# A helical minibinder against a STAS/SEC14 domain

The binder covered a surface of a STAS/SEC14 domain-containing protein from Paenibacillus where loops met helices, mixing an aromatic ring and several valines with polar and charged side chains.

Target: MVYYESPQVEISWNEAQQIIELTWKAFAQDAQFRTAMDKVVELAGKMNGSKVLYDNRKMSVISQEDQAWVSQNWVKRASDIQYCAVVEPEKVVAKSSLNRIVGTIDEFPYELKSFQLREDAVNWLTEMRHKVR

Starting binder, 66 residues: LREEMKEFKELMEPYLSEDDKDRLEYYFEFMLDLMESASEEEKESIIDTFLEVAEYYVEKVIEKLQ

Predicted structure:
């Protein structure tokens, strides 16, 4: 079920596997980027979802301001999320942007793992167990 | 790539806020740093990113003028 779509991103609920799927399609900045990330949190709350797949293959560079916003604001609001699988970006600028975000977060509230292949990311998420808190 | 980035900044300067100009500068320095150690394939990817960012700001300016 497609939950949110723009020229830059698609966010879907995978009912069968209970996975929030975000697919980046193009460069996004400010509202384009932040609305998408907020939609992930919204969907997690609505569906009681704890697993997120970030398909970053077509992801582009992330602004310094958006990187800071993720680490300082968004992560604190993502308390329902327990596991994130990241399909590695094809673009070197995107890899560098993600490394900077990860490097600025001292303690992740969830498990995060990177994969070359989308199917491996999905398989990992299906093996994870929702933790009762 | 540095020359193209400089030409783009000059072209857009009359139309961008100070904040947007600062953000462009950051993007360009970030991409130029990556270019110094990039493979040929990585260089092409960085150039594609420059074009994506440039297109975003062109579209932003066009929307303001309408």
């Amino acid at each position: 079920m497609v939950y949110y779509e723009s020229p830059q991103v698609e966010i879907s609920w995978n009912e069968a596997q209970q996975i929030i799927e975000l697919t980046w399609k193009a460069f996004a900045q400010d509202a384009q980027f932040r609305t998408a990330m907020d939609k992930v949190v919204e969907l997690a709350g609505k569906m009681n979802g704890s697993k997120v797949l970030y398909d970053n293959r077509k992801m582009s560079v992330i602004s310094q301001e958006d990187q800071a916003w993720v680490s300082q604001n968004w992560v604190k609001r993502a308390s329902d999320i327990q596991y994130c699988a990241v399909v590695e970006p094809e673009k070197v600028v995107a890899k560098s942007s993600l490394n900077r975000i990860v490097g600025t977060i001292d303690e992740f509230p969830y498990e995060l793992k990177s994969f070359q292949l989308r199917e491996d990311a999905v398989n990992w998420l299906t093996e994870m167990r929702h933790k009762v808190r | 790539l540095r020359e193209e980035m400089k030409e783009f900044k000059e072209l857009m300067e009359p139309y961008l806020s100070e904040d947007d100009k600062d953000r462009l500068e950051y993007y360009f320095e970030f991409m130029l740093d990556l270019m110094e150690s990039a493979s040929e394939e990585e260089k092409e990817s960085i150039i594609d990113t420059f074009l994506e960012v440039a297109e975003y700001y062109v579209e932003k300016v066009i929307e303001k003028l309408q």

All structures and outcomes were computed, not measured. Each trial made substitutions in the binder and compared the result with the parent, the best design so far.

## Trial 1: Y to M at position 27, T to L at position 49

Predicted binding fell sharply, and the variant could not be placed reliably. In the parent, Y27 on helix 2 lay against target F27, V61 and S63 and hydrogen-bonded to Q29, a combination methionine is ill equipped to supply. T49 on helix 3 met target V61 and V93, where leucine may have been too bulky.

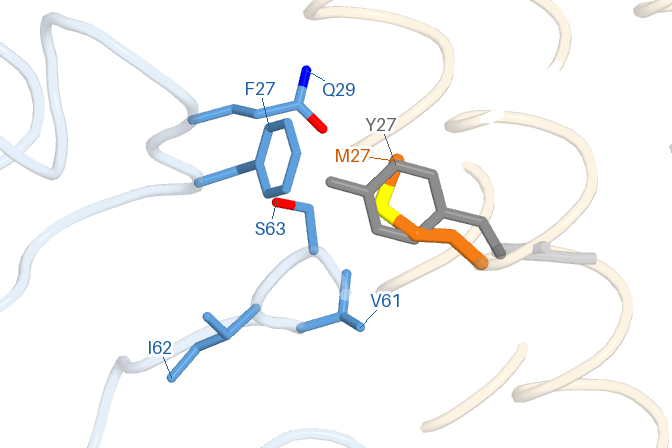
Y to M at position 27 near target F27, Q29 and V61, with the old side chain gray, the new orange and target residues blue. Throughout, dashed lines are the polar contacts of just the one model drawn; the discussion ignores those that don't recur across predictions.

## Trial 2: Y to W at position 27, E to Q at position 42, Y to S at position 57

This variant suffered a large loss in predicted affinity, its placement uncertain. Tryptophan kept a ring but lacked Y27's hydroxyl, and serine was probably too short to inherit Y57's hydrogen bond to target Q29. E42 had rested on target V92.

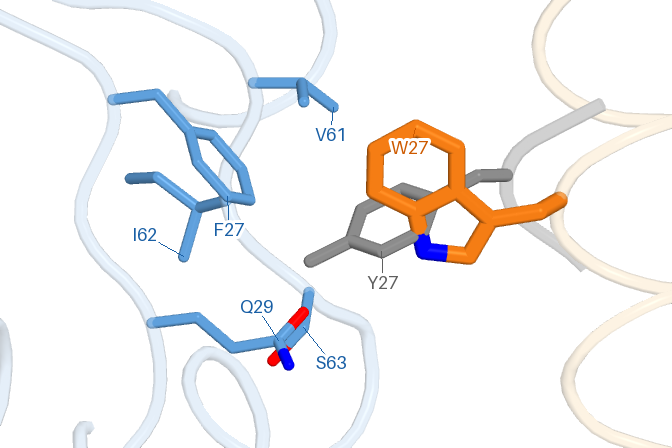
Y to W at position 27, laid onto the parent's pose, near target F27, Q29 and V61.

## Trial 3: E to S at position 42, Y to F at position 57

Introduced into the parent, the pair weakened predicted binding and left the pose unresolved. Phenylalanine removed the hydroxyl available to target Q29, while serine offered less surface to target V92. Either could have mattered.

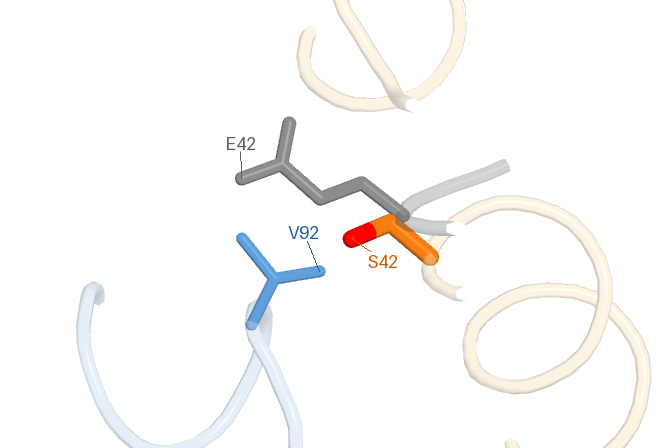
E to S at position 42 beside target V92.

## Trial 4: R to D at position 23, Y to L at position 26, V to Y at position 53

With these substitutions, the target was expected to be held far more weakly, and no dependable complex emerged. R23 had formed salt bridges with target D30 and E65, and Y26 had hydrogen-bonded to target R100; neither replacement suited those roles. Tyrosine may also have crowded target F27, which V53 had touched.

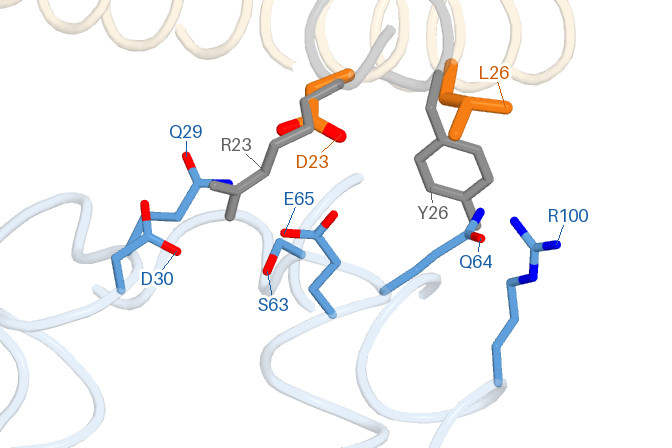
R to D at position 23 and Y to L at position 26 near target D30, Q64, E65 and R100.

## Trial 5: L to A at position 34, E to K at position 52

Modelled binding went down, and the docking became uncertain. Alanine shortened a side chain that had covered target V93 and S96. E52 had touched target F27, hydrogen-bonded to S60 and paired with K91, which lysine would probably repel.

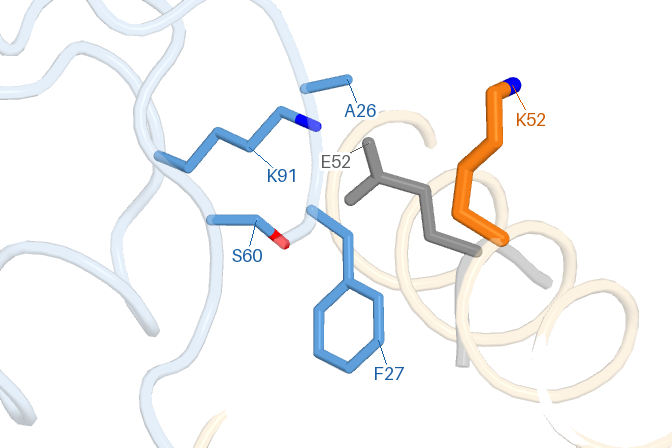
E to K at position 52 near target F27, S60 and K91.

## Trial 6: E to R at position 52, Y to T at position 57

The result was a steep drop in predicted affinity, without a trustworthy structure. Arginine reversed the charge that had faced target K91, and threonine probably could not reach target Q29.

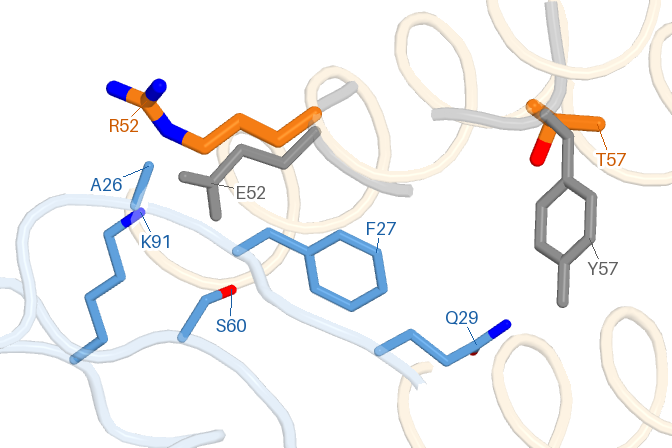
E to R at position 52 and Y to T at position 57, laid onto the parent's pose, near target Q29, S60 and K91.

## Trial 7: F to L at position 30, Y to I at position 56

The pair produced essentially no net change in predicted binding, so the parent stayed. F30 had spanned target V61, V93, S96 and R100; leucine kept only V93. I56 retained target F27 but lost Q29. New hydrogen bonds, from binder Y26 to target Q67 and binder E52 to the target F27 backbone, may have compensated.

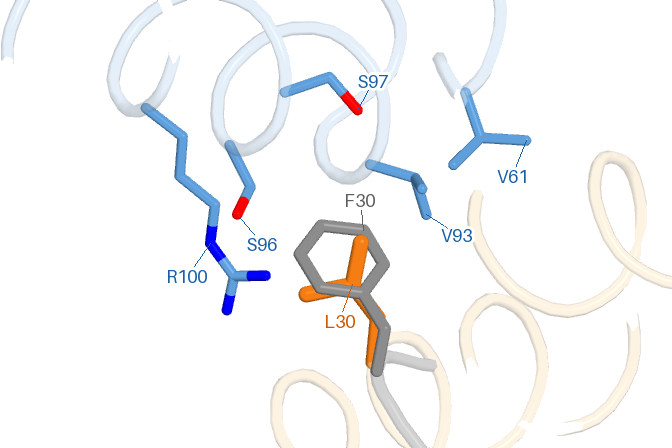
F to L at position 30 near target V61, V93, S96 and R100.

## Trial 8: E to R at position 42, E to R at position 52

This variant was expected to hold the target more weakly, in no well-defined orientation. Both helix 3 acids became bases, plausibly a poor match for the region around target K91 and V92.

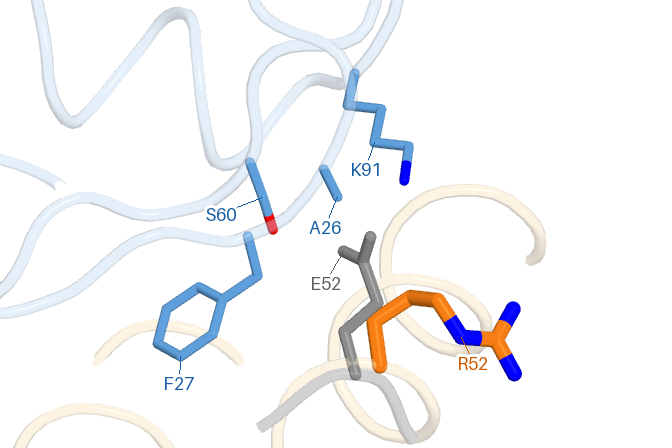
E to R at position 52 near target F27, S60 and K91.

## Trial 9: E to N at position 42, E to L at position 52

Computed binding declined, with the arrangement in doubt. Leucine could neither hydrogen-bond to target S60 nor pair with K91. Losing the acid may therefore have been costly even without repulsion, although the shorter side chain near target V92 could have contributed.

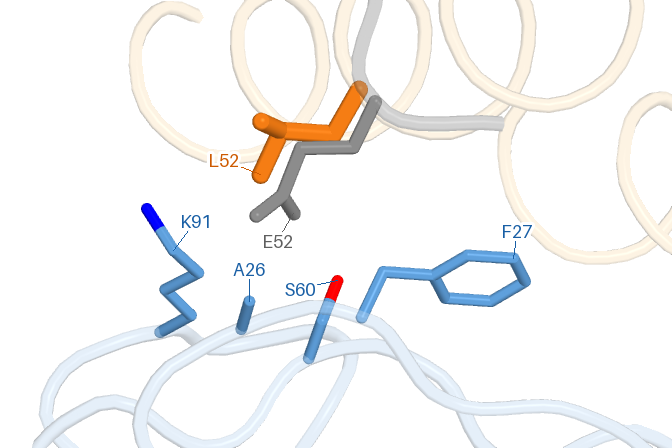
E to L at position 52 near target F27, S60 and K91.

## Trial 10: R to N at position 23, F to S at position 30, E to D at position 52

Predicted affinity matched the parent's, and nothing was carried forward. N23 gave up the salt bridges and S30 only grazed target R100, but D52 preserved the pairing with target K91. Binder M31 now met target V93, and binder Y26 reached target S63 and Q67, perhaps offsetting the losses.

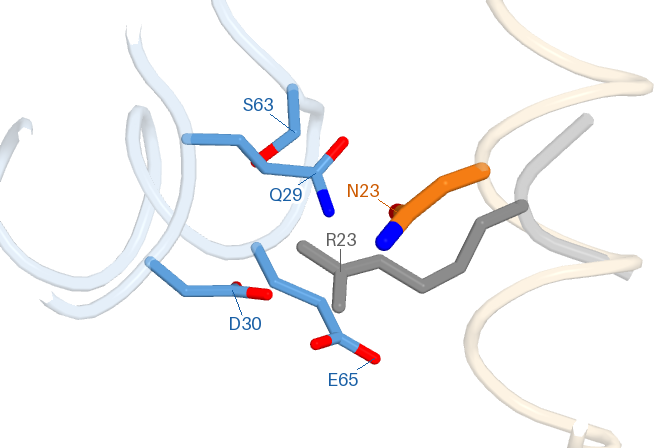
R to N at position 23 near target Q29, D30 and E65.

## Trial 11: R to Y at position 23, F to S at position 30

These substitutions left predicted binding about level and were not kept. Y23 lay along target Q29, D30 and E65, hydrogen-bonding to D30 in place of the salt bridges. S30 again made little contact, while binder M31 and Y26 gained the same partners as in trial 10.

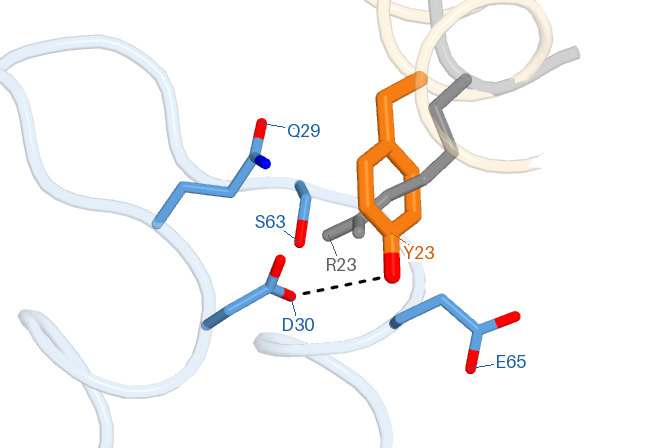
R to Y at position 23 near target Q29, D30 and E65.

## Trial 12: M to D at position 35, S to T at position 37, Y to V at position 56

The target was expected to be held more tightly, and this variant became the parent. Positions 35 and 37 made no lasting contact before or after. V56 kept target F27 but released Q29, against which binder R23 and Y27 also stopped packing. Binder Y26 gained target S63 and Q67, and binder F30 gained target S97. The smaller residue may have let the helices settle differently, though I56 had brought no gain in trial 7, and no substitution was isolated.

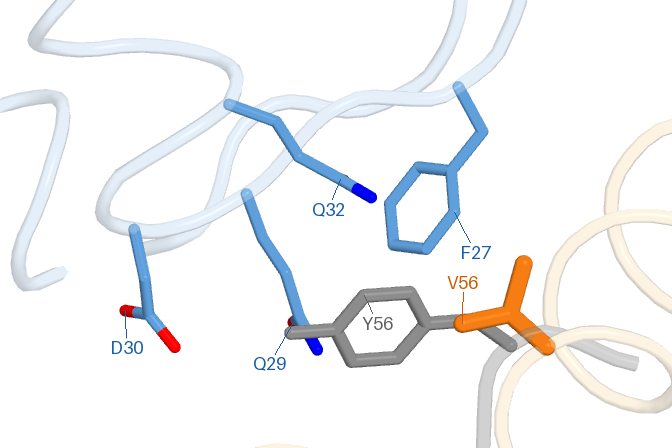
Y to V at position 56 near target F27 and Q29.

## Trial 13: F to L at position 30, E to W at position 52, K to Y at position 60

Predicted binding dropped steeply, and no convincing pose was found. Leucine had been tolerated earlier, and binder K60 had only brushed target Q29. Suspicion thus fell mainly on W52, a bulky, neutral replacement for the acid that engaged target S60, K91 and the F27 backbone.

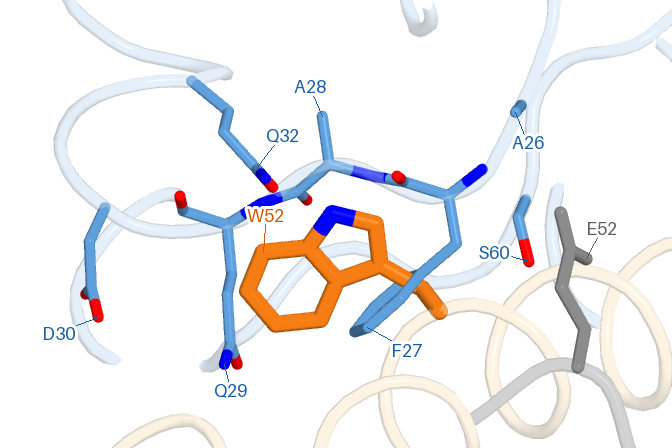
E to W at position 52, laid onto the parent's pose, near target F27 and S60.

## Trial 14: Y to W at position 26, F to E at position 30

This variant gained predicted affinity and became the parent. W26 kept tyrosine's packing against target S63 and Q64, with a hydrogen bond to Q64 instead of Q67. E30 traded broad packing for a hydrogen bond to target S96 and a salt bridge with R100, suiting the polar side of that patch. Binder E52 lost its bond to the target F27 backbone. Either substitution could have driven the gain.

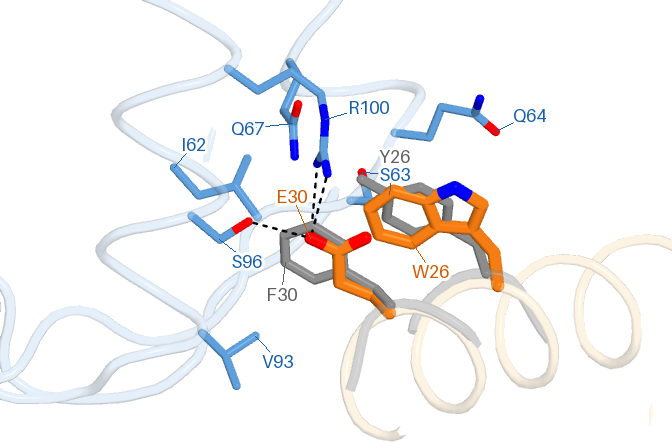
Y to W at position 26 and F to E at position 30 near target S63, Q64, S96 and R100.

## Trial 15: R to K at position 2, R to D at position 23, V to H at position 56

Together these made no appreciable difference to predicted binding, and the parent was retained. Position 2, on helix 1, stayed clear of the target. D23 replaced the salt bridges with a like charge near target E65, while H56 kept target F27 and added a hydrogen bond to Q29. These effects may have cancelled.

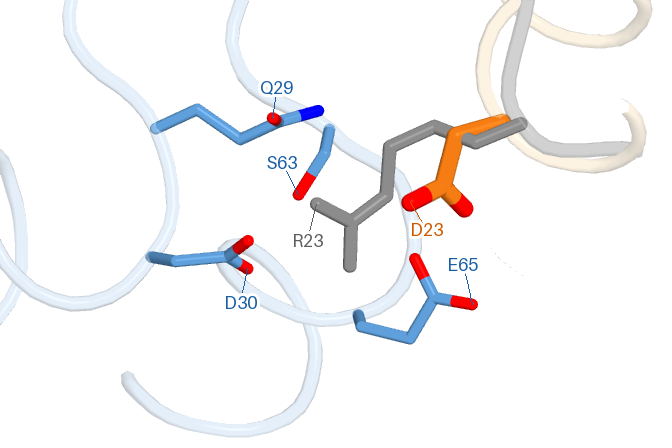
R to D at position 23 near target D30 and E65.

## Trial 16: E to F at position 30, S to Q at position 45

A tighter hold was predicted, making this the new parent. F30 exchanged glutamate's polar bonds for renewed packing across target V61, V93, S96 and R100, while binder M31 left target V93. On helix 3, S45 had hydrogen-bonded to the target V92 backbone; the longer glutamine also bonded to the E90 backbone and lay against K91. Their separate contributions remained unknown.

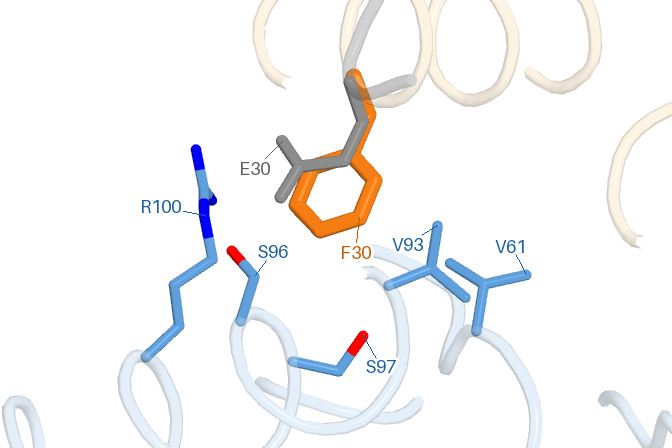
E to F at position 30 near target V61, V93, S96 and R100.

## Trial 17: W to H at position 26, V to Y at position 53

Modelled binding was far lower, and the binder's position uncertain. Histidine offered target S63 and Q64 a smaller ring. Y53, also present in trial 4's large predicted loss, may have been too big beside target F27.

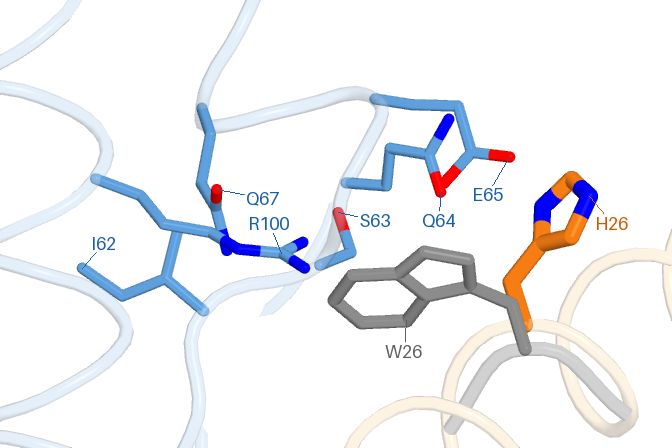
W to H at position 26 near target S63 and Q64.

## Trial 18: D to Q at position 20, D to G at position 22, V to T at position 58

Predicted affinity was about unchanged, and the parent stood. None of these positions touched the target persistently, before or after, which probably explained the indifference.

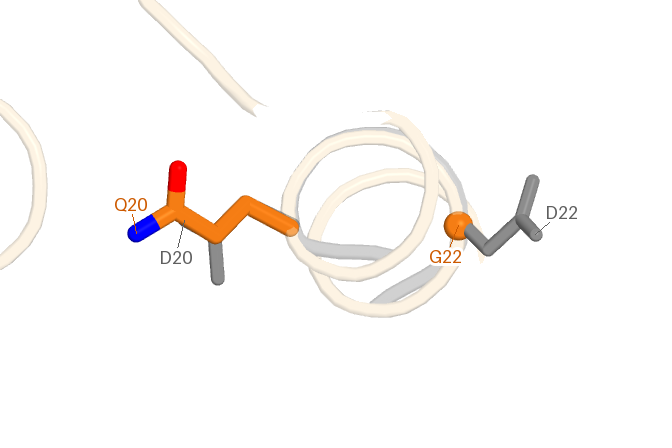
D to Q at position 20 and D to G at position 22, with no target residue near enough to draw.

## What the target wants from a binder

The best design came from trial 16. It carried W26, D35, T37, Q45 and V56, with F30 restored, and was predicted to bind far better than the start, through a confidently modelled interface.

Final binder: LREEMKEFKELMEPYLSEDDKDRLEWYFEFMLDLDETASEEEKEQIIDTFLEVAEVYVEKVIEKLQ

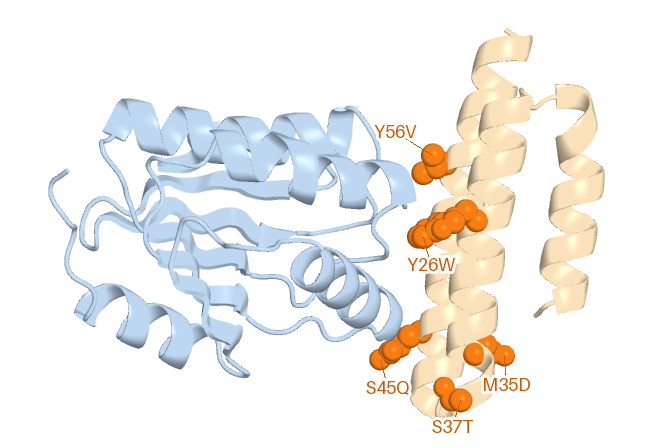
The final complex, with the target pale blue, the binder pale orange and side chains differing from the start as orange spheres.

The predictions favored large aromatics on the binder's helix 2: W26 against target S63 and Q64, and Y27 against target F27 and V61 with a hydrogen bond to Q29. Binder F30 and L34 covered the patch around target V93, although position 30 accepted varied chemistry. Binder R23 complemented target D30 and E65 but proved replaceable.

On helix 3, they favored an acid at position 52 for target K91, glutamine at 45 for the neighboring backbone, compact valines at 53 and 56 against target F27, and tyrosine at 57 for target Q29. Binder E42, I46 and T49 completed the cover over target V92 and V93.

The changes to avoid were removing the acid at 52, enlarging 53 to tyrosine, and replacing Y27, E42 or Y57. Each appeared only in variants predicted to bind worse, though always alongside other substitutions.